# Side-chain replacements in a minibinder for a DUF2383 protein

The target is a DUF2383 domain-containing protein from Bacteroidota. Its site is mostly helical, with aliphatic and aromatic side chains among charged ones.

Target sequence: MKNTEVLNDLILINNDRIEGYNKAAKDAKDESLRSLFTDMAQQSATMVNELKQEVKLGEDDADDGTTLKGKIYRTWMDIKVAFGGDSRKALLESCEFGEDAAQRAYEAALDEPALSIDVRNVIQKQQMELKHAHDKIKSMRDAAQPA

Starting minibinder, 94 residues: SKELMRELEATLEELKQFAFKHPEFAAAAQYLLLQLMADEDGGRPPPPPQLEAMKKARAEAKKLDKSDPFYERFLDIRRRLREVAAEIRRRRNQ

Here is the predicted structure of the unmutated complex.
């Protein structure tokens, strides 16, 4: 079913986001940033649960992995942070890359004309919530100016 | 396959440890990874922040000395990583 394919794609994207923000939280040096990154990971965990409920309503199996792009991204983040001069700015730049990828994945999901209305509504609600998170990370990255 | 994903993860870890041990390759490693991320977008141009990071990493990677004694090791890791990533993509797209 097209619904299940799209829902599983977004489950994988949110699992990437969970792992990315958990990694960023471990690398963060101040408590407010660690708390923010932990909250972002939890946001995606909630979204995964919502998406899995839609898969179950279609009587299909939910995926539990991550994407090829996400695995590459997390390795890149480690190198960037290790060799970046300003770890706060480097972490926020890395997180924006992940937020951009999530936005693109949700745009692609919503381009599928065969989605049922109920599934589309769940995805659209999640897209709006993720846009607020994206804009917050981008704003914080822009505020992290060089001295 | 799960075996290809394990090979990808092992090769990514190998690249990371190589870059940590040989900092002169850090920019080249970043450029490689940014290119592989862009390949996953199906020809769509990278978002502007990723494009800027790619330009910066490419410029720094061009400074790499090809007579460096570890250069051939980098090329081997790069080749293997490109091969496994491409194979995973091919199987996903079939």
């Amino acid at each position: 079913m097209k619904n299940t394919e799209v829902l599983n794609d977004l489950i994988l994207i949110n699992n990437d986001r969970i792992e990315g923000y958990n990694k960023a939280a471990k690398d963060a040096k101040d408590e407010s940033l660690r708390s923010l990154f932990t909250d972002m990971a939890q946001q995606s965990a909630t979204m995964v649960n919502e998406l899995k409920q839609e898969v179950k309503l279609g009587e299909d199996d939910a995926d539990d992995g991550t994407t090829l792009k996400g695995k590459i991204y997390r390795t890149w983040m480690d190198i960037k942070v290790a060799f970046g001069g300003d770890s706060r700015k480097a972490l926020l730049e890395s997180c924006e890359f992940g937020e951009d990828a999530a936005q693109r994945a949700y745009e692609a999901a919503l381009d599928e004309p065969a989605l049922s209305i109920d599934v589309r509504n769940v995805i659209q609600k999640q897209q709006m919530e993720l846009k607020h998170a994206h804009d917050k990370i981008k704003s914080m990255r822009d505020a992290a100016q060089p001295a | 396959s799960k075996e290809l994903m394990r090979e990808l993860e092992a090769t990514l870890e190998e690249l990371k440890q190589f870059a940590f041990k040989h900092p002169e390759f850090a920019a080249a490693a970043q450029y490689l990874l940014l290119q592989l991320m862009a390949d996953e977008d199906g020809g769509r141009p990278p978002p502007p922040p990723q494009l800027e990071a790619m330009k910066k990493a490419r410029a720094e990677a061009k400074k790499l000395d090809k007579s460096d004694p570890f250069y051939e090791r980098f090329l081997d890791i790069r080749r293997r990583l490109r091969e496994v990533a491409a194979e995973i993509r091919r199987r996903r797209n079939q």

All structures and binding outcomes here are computed by a model, and none is measured. Each variant is made from the best design so far and compared with it.

## R44D/P47D

In a binder loop, R44 pairs with target E107 and lies against target R104, while P47 touches target D100 and R104. What happens when both become aspartate?

Result: By the model, the variant is less likely to bind. D44 has no steady partner, and binder P45 loses its backbone hydrogen bond to target R104. D47 pairs with that arginine but sits near the negative target D100, so the costs probably outweigh the new salt bridge.

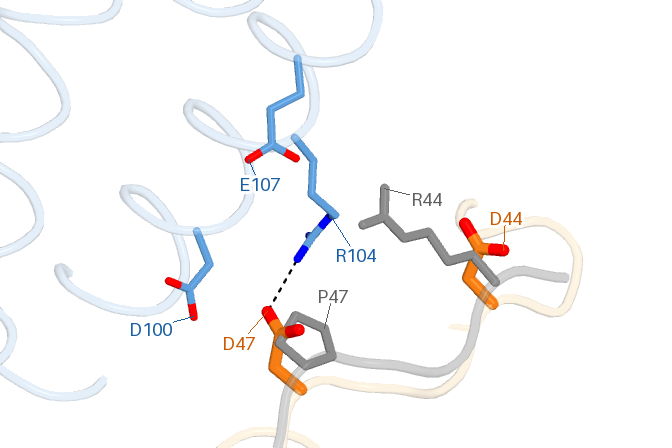
R44D/P47D beside target D100, R104 and E107, with old side chains gray, new ones orange and target residues blue. Only one of the repeated predictions is pictured each time, with dashes for its possible hydrogen bonds; some don't hold up in repeat predictions, and the text doesn't count them.

## E9R/P46Y

Binder E9, in helix 1, forms a salt bridge with target K71, and loop residue P46 grazes target R104. How do arginine and tyrosine fare?

Result: Predicted binding becomes less likely. R9 hardly reaches target K71, Y46 makes no lasting contact, and the loop loses polar links to target R104 and E107. Either replacement could be responsible.

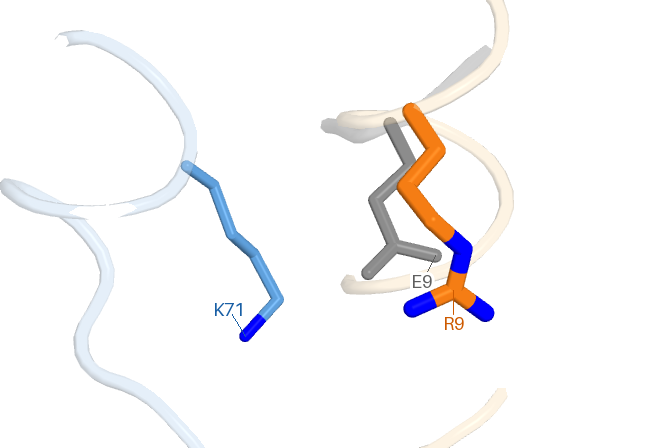
E9R beside target K71.

## Q30S

In helix 2, binder Q30 hydrogen-bonds to target W76 and rests against W76, I79 and K80. What does a shorter polar side chain do?

Result: The modelled chance of binding stays about the same, and the starting design remains the best so far. S30 keeps the hydrogen bond, which may make the lost packing tolerable.

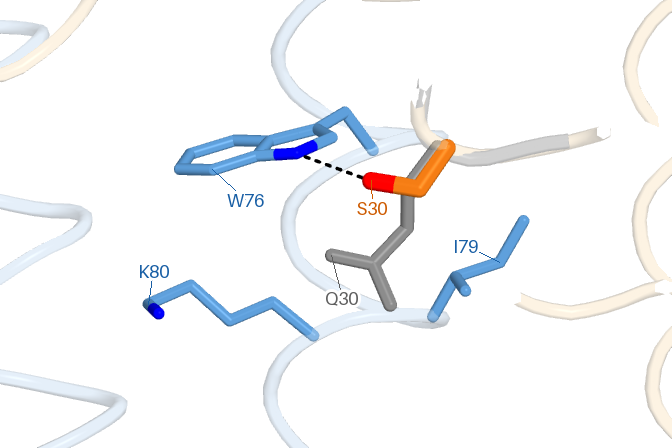
Q30S with target W76, I79 and K80.

## P47K

Binder loop residue P47 lies against target D100 and R104. How does lysine fare between these opposite charges?

Result: The model finds binding about as likely as before, and the variant is set aside. K47 touches both residues, so attraction to one may offset repulsion from the other.

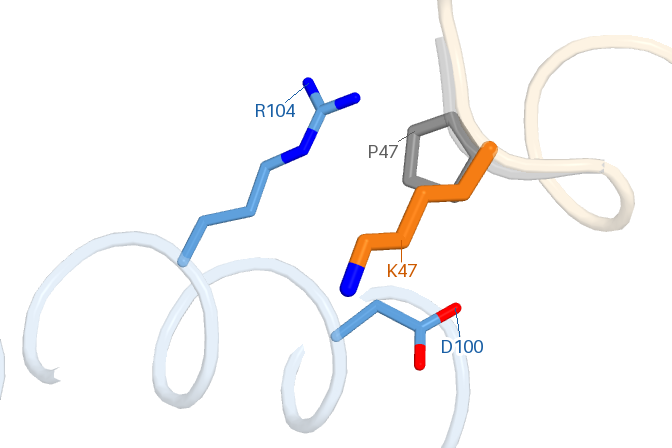
P47K with target D100 and R104.

## P47K/P49I

The same lysine now accompanies isoleucine in helix 3, where binder P49 touches target E96 and F97. What does the pair do?

Result: This variant is more likely to bind, by the model, and both replacements carry forward. I49 keeps proline's partners and adds target E93 and R141. Since P47K alone is neutral, the gain probably comes from isoleucine, whose larger nonpolar surface can cover an aromatic ring and the carbon stems of charged side chains.

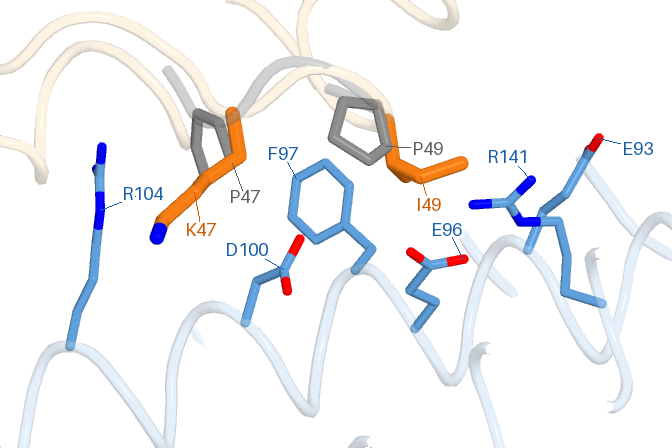
P47K/P49I with target E93, E96, F97, D100, R104 and R141.

## I49Q

Binder I49 nestles against target E93, E96, F97 and R141. How does glutamine compare among these mostly charged neighbors?

Result: Binding is predicted to be less likely. Q49 hydrogen-bonds to target E96, R141 and the backbone of E93, but gives up the packing. Hydrogen bonds compete with water and may not repay that loss.

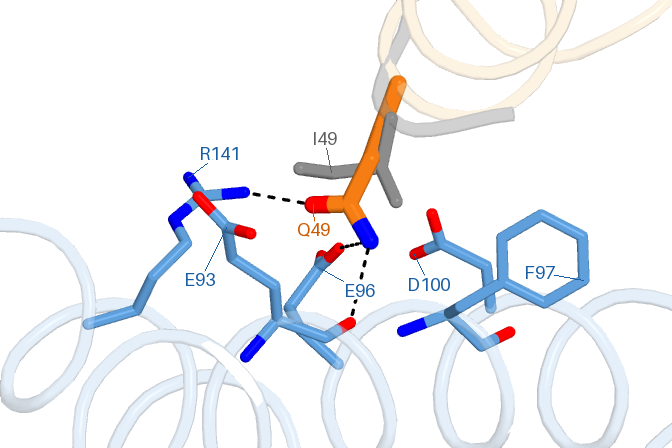
I49Q with target E93, E96, F97, D100 and R141.

## E9R

Binder E9 now simply rests against target K71. What follows from reversing its charge with no other replacement?

Result: The model rates the variant less likely to bind. R9 brings a positive charge close to the target lysine, which suggests repulsion and fits the outcome of E9R/P46Y.

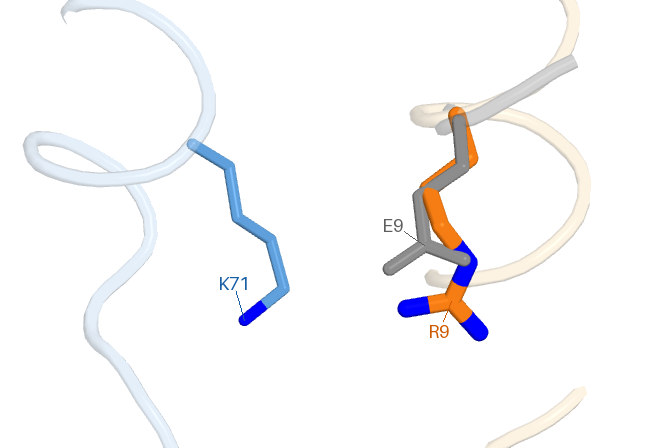
E9R next to target K71.

## L12P/A53S

Binder L12, in helix 1, contacts target K71, I72 and T75, while A53 in helix 3 brushes target W76. What do proline and serine do here?

Result: The variant is far less likely to bind, by the model, which cannot place it reliably on the target. Proline probably disrupts helix 1 as well as removing leucine's packing, though its effect is not separated from that of A53S.

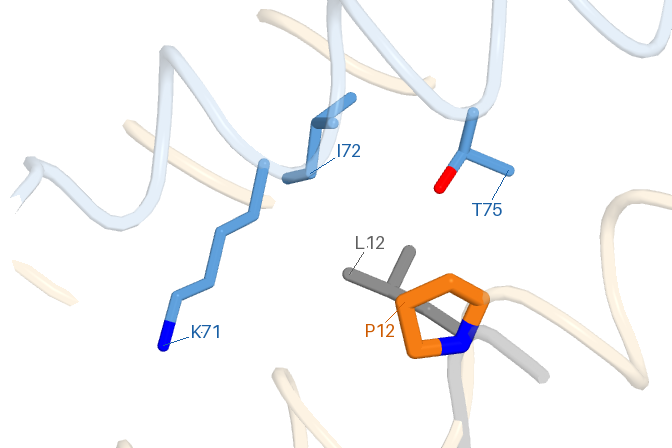
L12P with target K71, I72 and T75.

## M5V

Early in helix 1, binder M5 leans on target K71. How does the shorter, branched valine compare?

Result: Binding becomes more likely in the model, and M5V is kept. V5 touches the same lysine, so the contacts do not explain the gain.

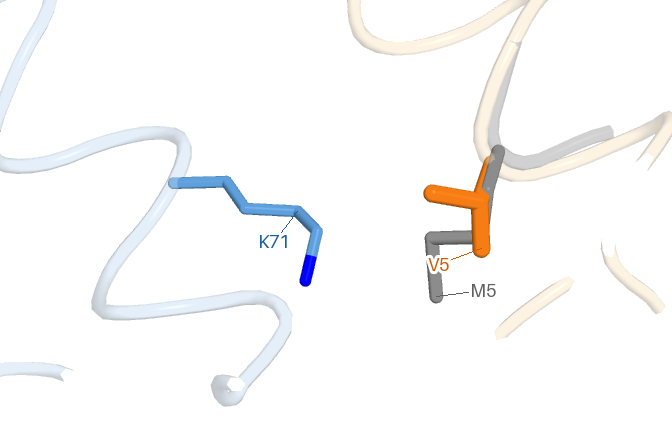
M5V beside target K71.

## Q30S with M5V/P47K/P49I in place

Binder Q30 still lies against target W76, I79 and K80, but now lacks its hydrogen bond. What does serine do in this setting?

Result: The model finds this variant more likely to bind, and Q30S carries forward. S30 only skims target W76 and I79, so no new contact accounts for the gain. Perhaps glutamine is less worth its bulk without the hydrogen bond, which would fit the earlier neutral outcome.

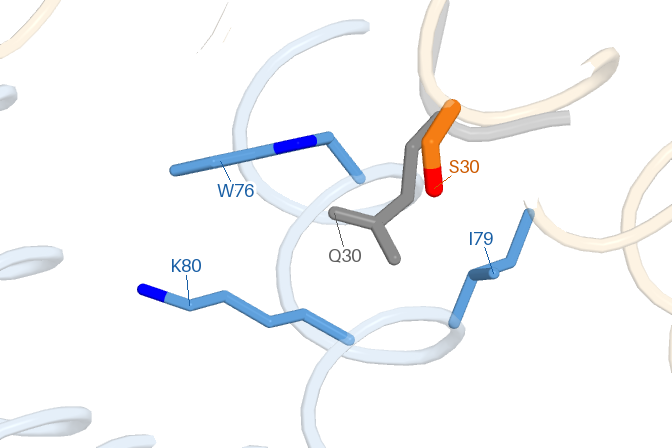
Q30S beside target W76, I79 and K80.

## L34G

In helix 2, binder L34 touches the aromatic target residues W76 and F97. What happens without its side chain?

Result: Predicted binding is far less likely. G34 holds no steady contact, and binder P45 loses its hydrogen bond to target R104. Glycine probably leaves the rings less covered and loosens the helix.

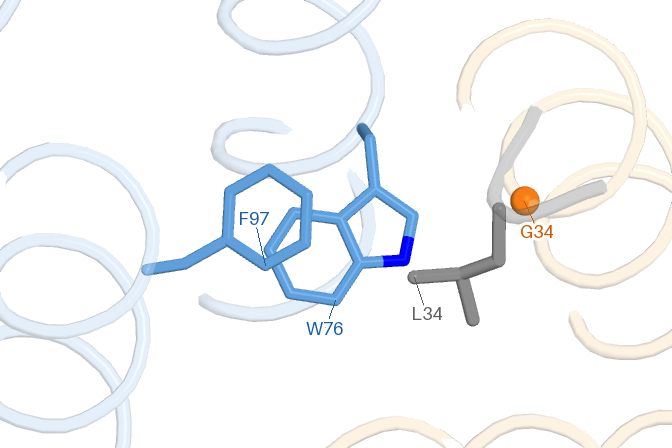
L34G with target W76 and F97.

## A19E/P23S

Binder A19, in helix 1, lightly touches target I79 and F83, and P23 in helix 2 rests on that phenylalanine. How do glutamate and serine fare?

Result: By the model, binding is far less likely. The binder shifts on the target, S23 loses hold of target F83, and E19 only grazes it. Polar groups seem poorly suited to this nonpolar patch, although neither replacement is tested alone.

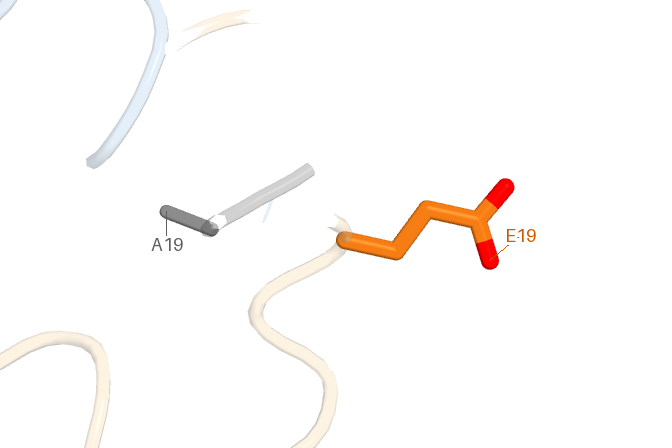
A19E, with the old binder laid onto the new pose and no target residue near enough to draw.

## L12S/I88V

Binder L12 meets target K71, I72 and T75, while I88 in helix 4 meets target L68. What does shrinking both do?

Result: The variant comes out less likely to bind in the model. V88 retains its partner, whereas S12 keeps only target T75. Lost leucine packing is the likelier cause, but V88 may contribute.

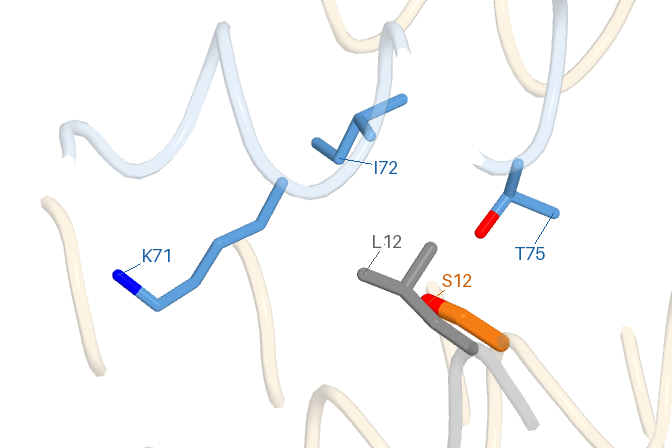
L12S with target K71, I72 and T75.

## D41R/I49V

Binder D41, in helix 2, forms salt bridges with target K69 and R104, and I49 contacts target E93, E96 and F97. What comes of reversing one's charge and shortening the other?

Result: The model makes binding far less likely. R41 loses both bridges and sits near the positive target R104, while V49 scarcely reaches target E96 and R141. Repulsion and lost packing may both matter.

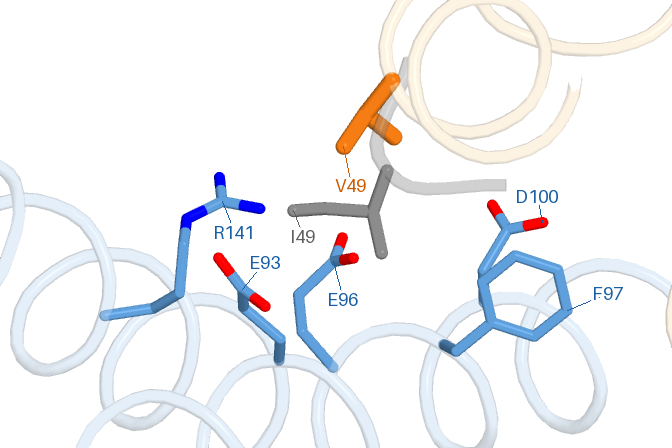
I49V with target E93, E96, F97, D100 and R141.

## L33I/D41G

In helix 2, binder L33 lies against target I72, T75 and W76, and D41 bridges target K69 and R104. How do isoleucine and glycine compare?

Result: This variant is far less likely to bind, by the model. I33 keeps leucine's partners, but G41 forms no salt bridge and only brushes target K69. That points to the missing aspartate, although both new residues also favor helices less than the old ones.

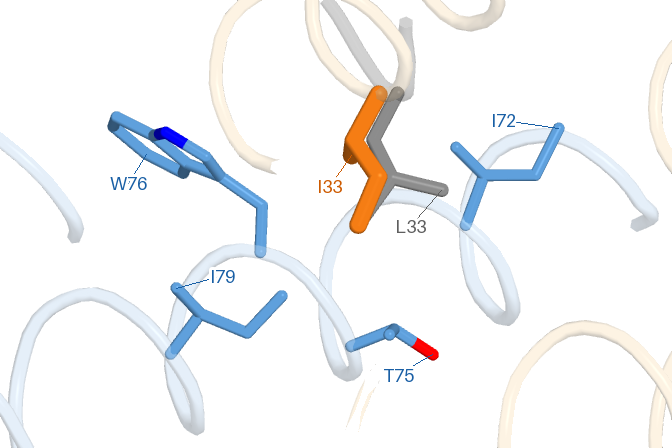
L33I with target I72, T75, W76 and I79.

## M5V/Q30S/P47K/P49I

The best design overall carries these four replacements and is far more likely to bind than the starting design, by the model.

Final sequence: SKELVRELEATLEELKQFAFKHPEFAAAASYLLLQLMADEDGGRPPKPIQLEAMKKARAEAKKLDKSDPFYERFLDIRRRLREVAAEIRRRRNQ

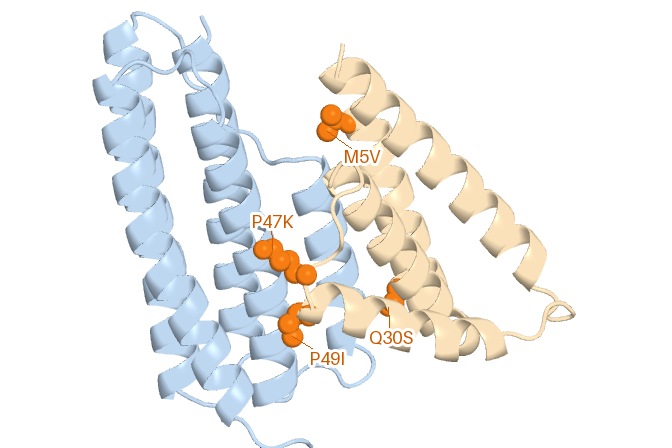
The final complex, with the target pale blue, the binder pale orange and side chains that differ from the start as orange spheres.

## What this target wants from a binder

The predictions favor a nonpolar helical face, with binder L12, L33, L34 and M37 covering the patch around target I72, W76 and F97, and binder F20 and P23 against target F83. At binder position 49, they prefer isoleucine to proline or glutamine. Valine suits position 5 and serine suits position 30, though serine helps only with the other replacements present.

Around that face, the predictions favor acidic side chains opposite the target's basic ones: binder E9 by target K71, and binder D41 by target K69 and R104. They argue against arginine at binder position 9 and glycine at 34. On the less direct evidence of paired replacements, they also discourage losing the aspartate at 41, placing proline or serine at 12, making 19 and 23 polar, or making 44 and 47 acidic.